# Reading a minibinder's interface with a four-helix bundle

One arginine stands out on this target, a positive charge set between two glutamates on a largely acidic helical face. The target is a four-helix bundle copper-binding protein from Bacillales, and its partner is a 79-residue minibinder.

Target sequence: MNGHLEEVYEALEDCLRACNQCYEACLNEEDPAHMRDCIRSDRECADMCEMAMKAVLTNSPNMKEILRLCGEISRSCGEECESHKHDHCQACAESCRTCSELCLAYAN

Starting binder: FFSQLRRASPEQKRAFLRLLDTLEELEARGEMVASVYPRFSEEEKDYLAIFFRAGREVRRQGGYMSREENLREFREALR

That arginine is target R97, flanked by E94 and E101. Another target helix carries an acidic stripe of E7, E10, E13 and D14. All structures and binding effects here are model predictions, and experiments might show otherwise.

Each round makes several swaps in the template, the best binder so far. Residues belong to the binder unless introduced as the target's.

## The acidic face

Problem 1. R53 and R56 form salt bridges with target E7, Y64 rests on target Q90 and A91, and R67 pairs with target E94 and E101. In the model, do R53->T, R56->Y, Y64->K and R67->L tighten or loosen the complex?

Solution. They loosen the modelled complex greatly, leaving no reliable placement for the binder. Removing positive charges that face carboxylates is the likely cause.

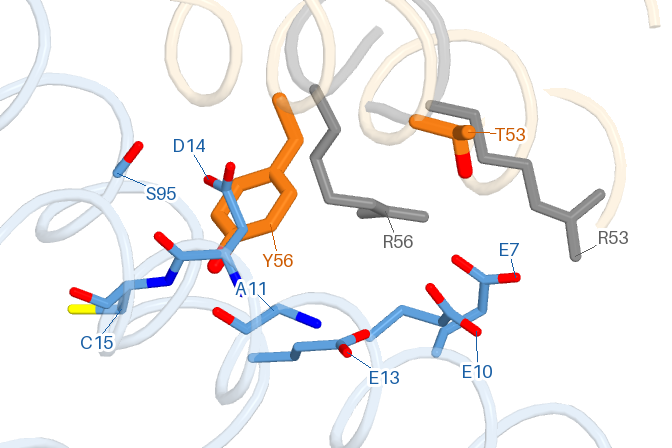
R56->Y and R53->T are overlaid on the template's pose near target E7, E10 and D14, with old side chains gray, new ones orange and target residues blue. Dashes in these pictures mark polar contacts in a single prediction; a bond that most other predictions lack is treated as absent in the text.

Problem 2. F52 lies against target T98 and L102, while R59 pairs with target D14 and hydrogen-bonds to target S95. Would F52->P with R59->G improve our hit?

Solution. No, the prediction is a large setback, with no dependable pose. Proline and glycine both tend to destabilize helices, so the damage may exceed the lost side chains.

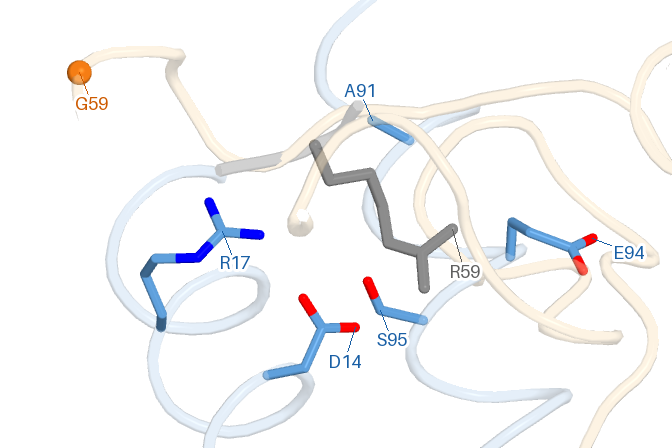
R59->G is overlaid on the template's pose beside target D14 and S95.

Problem 3. A34 touches target L104 and A105, and R67 bridges target E94 and E101. If the binder carried A34->Y and R67->K, would predicted binding get stronger?

Solution. No, it is predicted to weaken sharply, and the docking becomes uncertain. Tyrosine may crowd the site, or lysine may not span the glutamates as arginine's broad tip does.

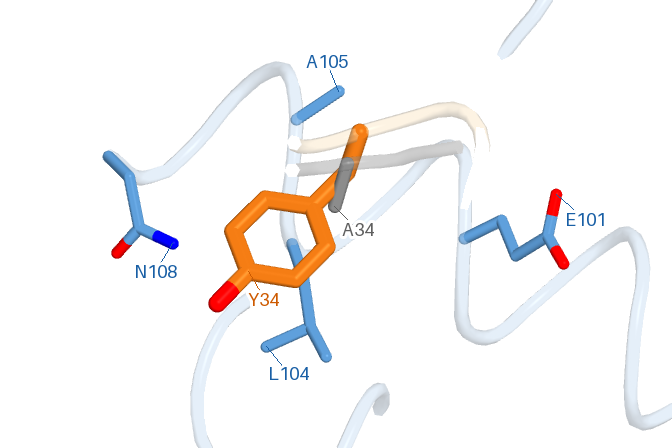
A34->Y appears with target E101, L104 and A105.

Problem 4. F52 meets target T98 and L102, and Y64 covers target Q90 and A91. Can you tell me what F52->Y and Y64->F do to predicted affinity?

Solution. They raise predicted affinity, and both enter the template. Each ring keeps its partners, and Y52 adds a hydrogen bond to target E101. R67 gains packing with target E94 and a hydrogen bond to target T98, while R60 settles against target R17. M32 loses target S100 and E101, and V33 loses its backbone hydrogen bond to the latter. The new hydroxyl may help, but neither swap is tested alone.

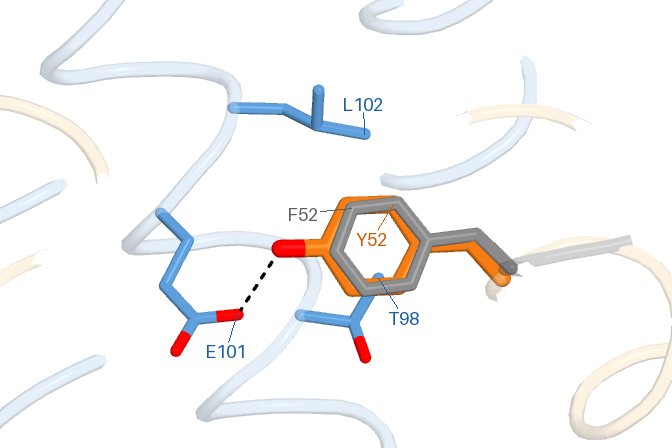
F52->Y appears with target T98, E101 and L102.

## The binder's fourth helix and its neighbours

Problem 5. R53 and R56 engage target E7, R59 target D14, and R67 target E94 and E101. Do R53->Y, R56->L, R59->H and R67->K sacrifice predicted binding strength?

Solution. Yes, much predicted strength is lost, and no clear arrangement emerges. Tyrosine, leucine and mostly neutral histidine probably cannot replace the charges along the acidic stripe.

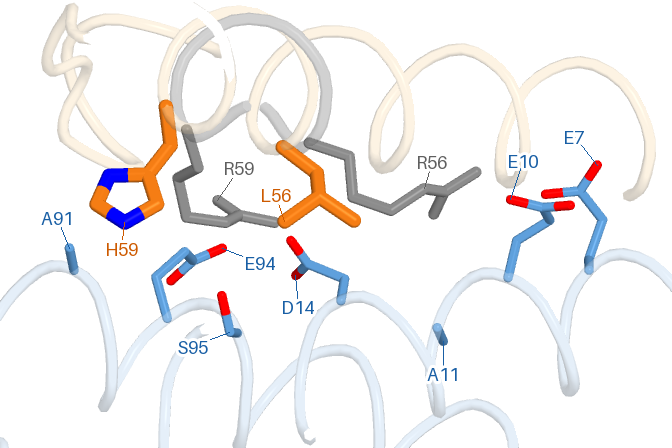
R56->L and R59->H are superimposed on the template's pose near target E7, D14 and S95.

Problem 6. R56 pairs with target E7 and lies along target E10 and D14, while R60 leans on target R17. Do R56->P and R60->K tighten or loosen the computed complex?

Solution. The computed complex loosens severely, and its geometry is unresolved. Proline is the likelier culprit, since it removes both a charge and a backbone hydrogen-bond donor within a helix.

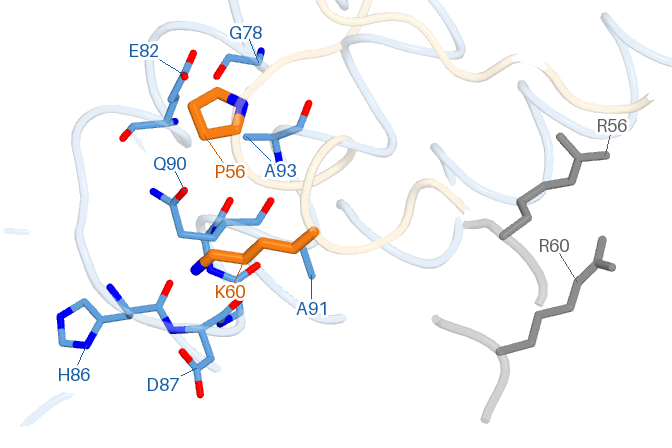
R56->P and R60->K are overlaid on the template's pose, with target H86, Q90 and A91 among the residues drawn.

Problem 7. V33 touches target E101, R59 target D14 and S95, F64 target Q90 and A91, and R67 target E94 and E101. Would a variant with V33->S, R59->T, F64->V and R67->E improve on the template?

Solution. No, the model predicts a major setback and cannot place the binder reliably. A glutamate at position 67 would plausibly repel the target glutamates that arginine attracts.

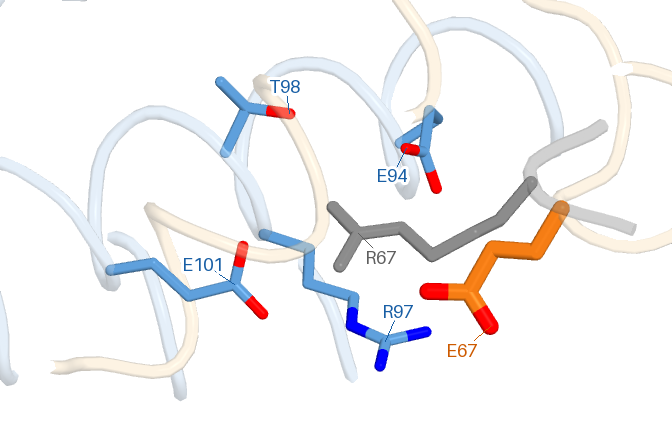
R67->E is set on the template's pose among target E94, R97 and E101.

Problem 8. Y52 contacts target T98, E101 and L102, R53 and R56 share target E7, and F64 meets target Q90 and A91. With Y52->N, R53->Q, R56->K and F64->N, would modelled binding get stronger?

Solution. No, modelled binding becomes far weaker, without a trustworthy pose. Small amides probably cover less surface than the rings, and glutamine cannot form a salt bridge.

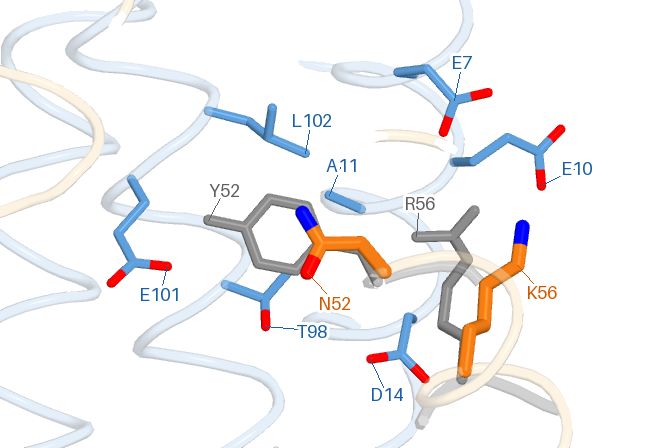
R56->K and Y52->N are overlaid on the template's pose near target E7, T98 and L102.

Problem 9. R60 sits against the like charge of target R17. R67 pairs with target E94 and E101 and hydrogen-bonds to target T98. What do R60->L and R67->K do to expected affinity?

Solution. They lower expected affinity steeply, leaving the interface undefined. Charge alone may not suffice at position 67, although losing R60's charge near the acidic stripe could also be responsible.

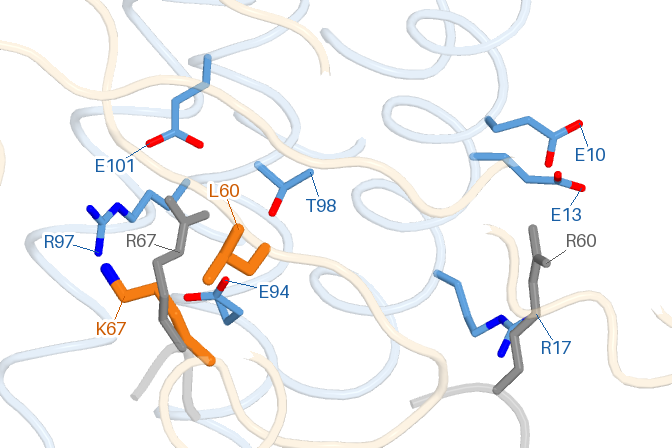
R67->K and R60->L are placed on the template's pose near target R17, E94 and E101.

## The rim and centre of the interface

Problem 10. A34 touches target L104 and A105, Y37 target H4 and A105, R60 target R17, and R67 target E94 and E101. Do A34->Y, Y37->T, R60->Q and R67->V sacrifice computed binding strength?

Solution. Yes, computed strength falls heavily, and the binder's position is in doubt. Valine cannot keep R67's salt bridges, and the reshaped rim may add to the cost.

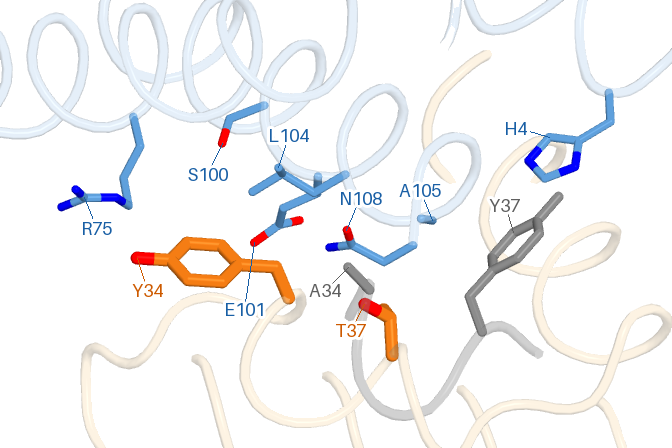
A34->Y and Y37->T appear with target H4, L104 and A105.

Problem 11. E27 pairs with target R97 and R53 with target E7. V33 touches target E101, and F64 target Q90 and A91. In the model, do E27->D, V33->H, R53->K and F64->V tighten or loosen the complex?

Solution. They loosen the modelled complex markedly, with no settled pose. Aspartate and lysine keep the charges but may lack the reach, and the other swaps may disturb packing.

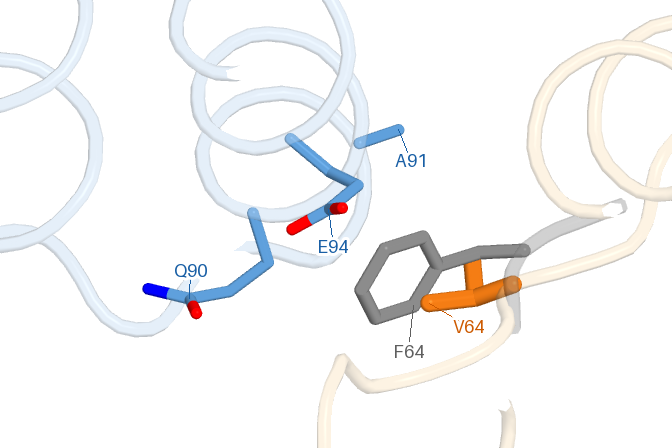
F64->V appears with target Q90, A91 and E94.

Problem 12. Y52 lies on target T98 and L102 and hydrogen-bonds to target E101, while R53 pairs with target E7. Would Y52->R and R53->N give us a better hit?

Solution. No, a large setback is predicted, and the contacts cannot be read reliably. Net charge is unchanged, which suggests that charge placement, ring packing or both matter.

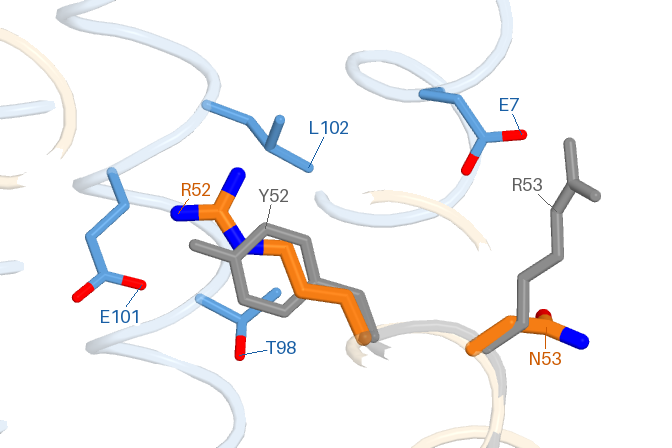
Y52->R and R53->N are superimposed on the template's pose near target E7, T98 and L102.

Problem 13. A34 meets target L104 and A105, R53 target E7, F64 target Q90 and A91, and R67 target E94 and E101. If the binder carried A34->I, R53->E, F64->R and R67->E, would predicted binding strengthen?

Solution. No, predicted binding weakens drastically, and no convincing complex forms. The charge reversals would point acid at acid, probably masking whatever isoleucine does.

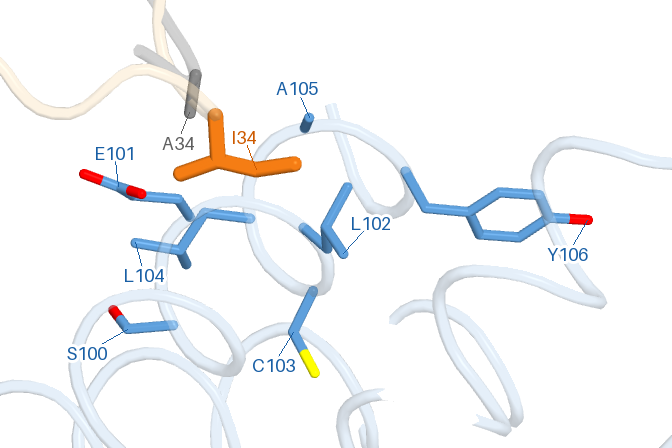
A34->I is overlaid on the template's pose near target E101, L104 and A105.

Problem 14. E27 pairs with target R97, V33 touches target E101, and R53 and R56 engage target E7. Can you say what E27->K, V33->R, R53->W and R56->E do to modelled affinity?

Solution. They lower modelled affinity greatly and leave the docking unsettled. At positions 27 and 56, attraction probably turns into repulsion.

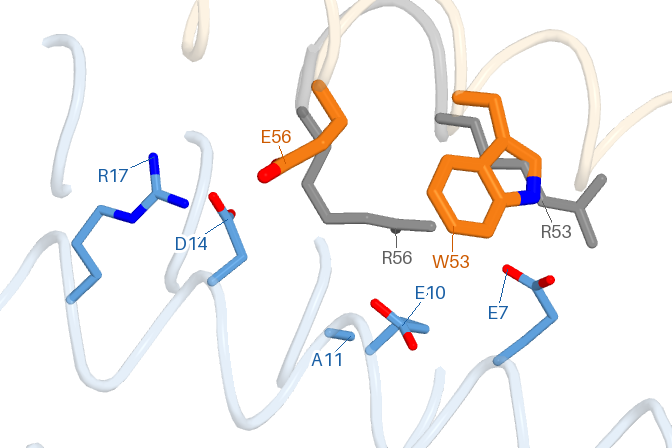
R56->E and R53->W are set on the template's pose near target E7, E10 and D14.

## Loops, rim and outlying positions

Problem 15. M32 touches target L104, and F64 rests on target Q90 and A91. E31 and E76 have no lasting target partner. Do E31->L, M32->P, F64->S and E76->A sacrifice predicted strength?

Solution. Yes, predicted strength drops, though the binder still docks. L31, P32 and A76 make no consistent contact, and S64 reaches only target A91. R56 gains a salt bridge to target E10 and R59 touches target E94, but R60's packing with target R17 and R67's hydrogen bond to target T98 disappear. Thinner packing by the loops may explain the decline.

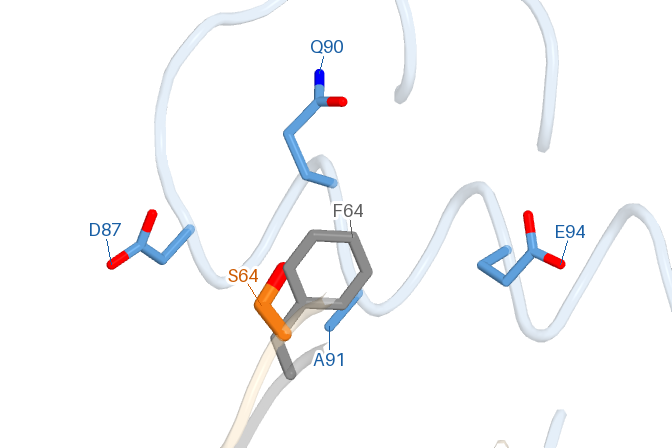
F64->S appears with target Q90, A91 and E94.

Problem 16. E27 pairs with target R97 and M32 touches target L104, while A8 and K45 lack regular target contacts. Do A8->P, E27->R, M32->P and K45->D tighten or loosen the modelled complex?

Solution. The modelled complex becomes far looser, with no credible pose. Since round 15 still docks with P32, suspicion falls on R27 facing target R97, though the other swaps could unsettle the fold.

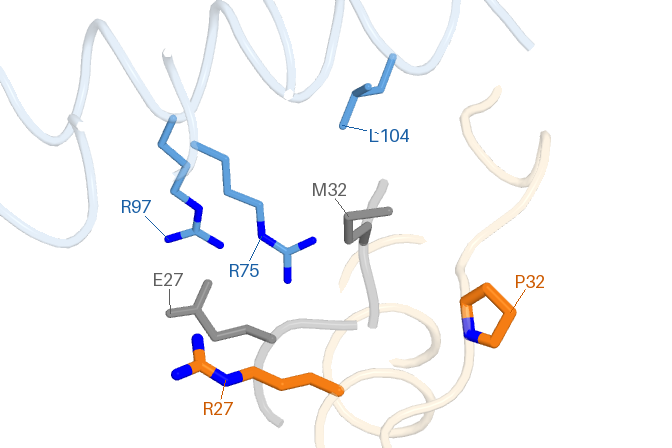
M32->P and E27->R are overlaid on the template's pose near target R75, R97 and L104.

Problem 17. A34 touches target L104 and A105, and Y52 contacts target T98, E101 and L102. L5 and R79 have no persistent target partner. Would L5->V, A34->N, Y52->F and R79->Q improve on the template?

Solution. Yes, an improvement is predicted, and all four are kept. N34 retains alanine's partners and adds target E101. F52 still covers target T98 and L102, without the hydrogen bond. V33 regains its backbone hydrogen bond to target E101, and M32 trades target L104 for target S100 and E101. V5 and Q79 stay out of the interface. A better fit around target E101 may be the reason, but no single swap can claim it.

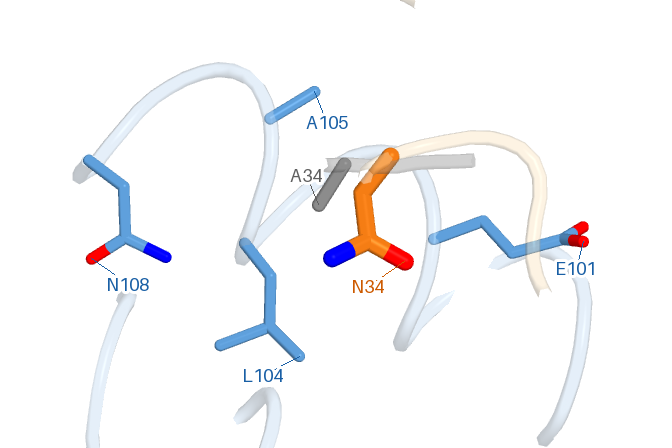
A34->N appears with target E101, L104 and A105.

## The whole interface

The best design comes from round 17 and is predicted to bind better than the start. It carries L5->V, A34->N, Y64->F and R79->Q, with position 52 back at phenylalanine.

Final binder: FFSQVRRASPEQKRAFLRLLDTLEELEARGEMVNSVYPRFSEEEKDYLAIFFRAGREVRRQGGFMSREENLREFREALQ

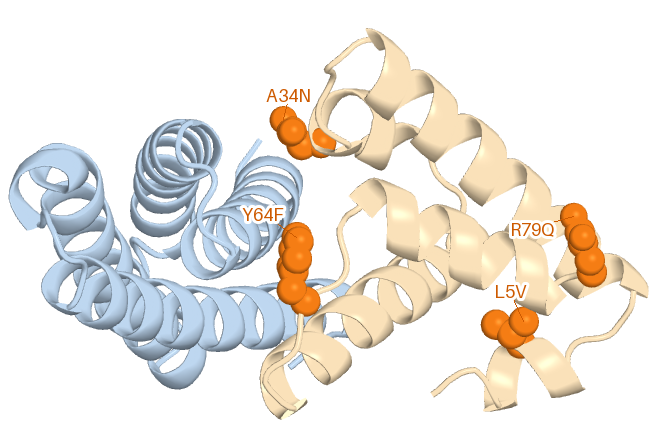
The final complex shows the target in pale blue and the binder in pale orange, with side chains that differ from the start as orange spheres.

So what does this target want? Because the swaps come in groups, each position's role is an inference. The predictions favor arginines facing the acids: R53 and R56 at target E7 and E10, R59 at target D14, R60 at target E13, and R67 between target E94 and E101. They also favor E27 opposite target R97.

For packing, they favor an aromatic ring at position 52 over target T98 and L102, and another at 64 over target Q90 and A91. Phenylalanine and tyrosine are both accommodated, and the best design has phenylalanine at each. At the rim, M32, the V33 backbone and a compact N34 gather around target E101, while Y37 covers target H4 and A105.

The predictions argue against reversing or removing the paired charges, shrinking the rings, and putting proline or glycine in the binder's fourth helix. Even lysine in place of an interface arginine appears only in designs that fare far worse.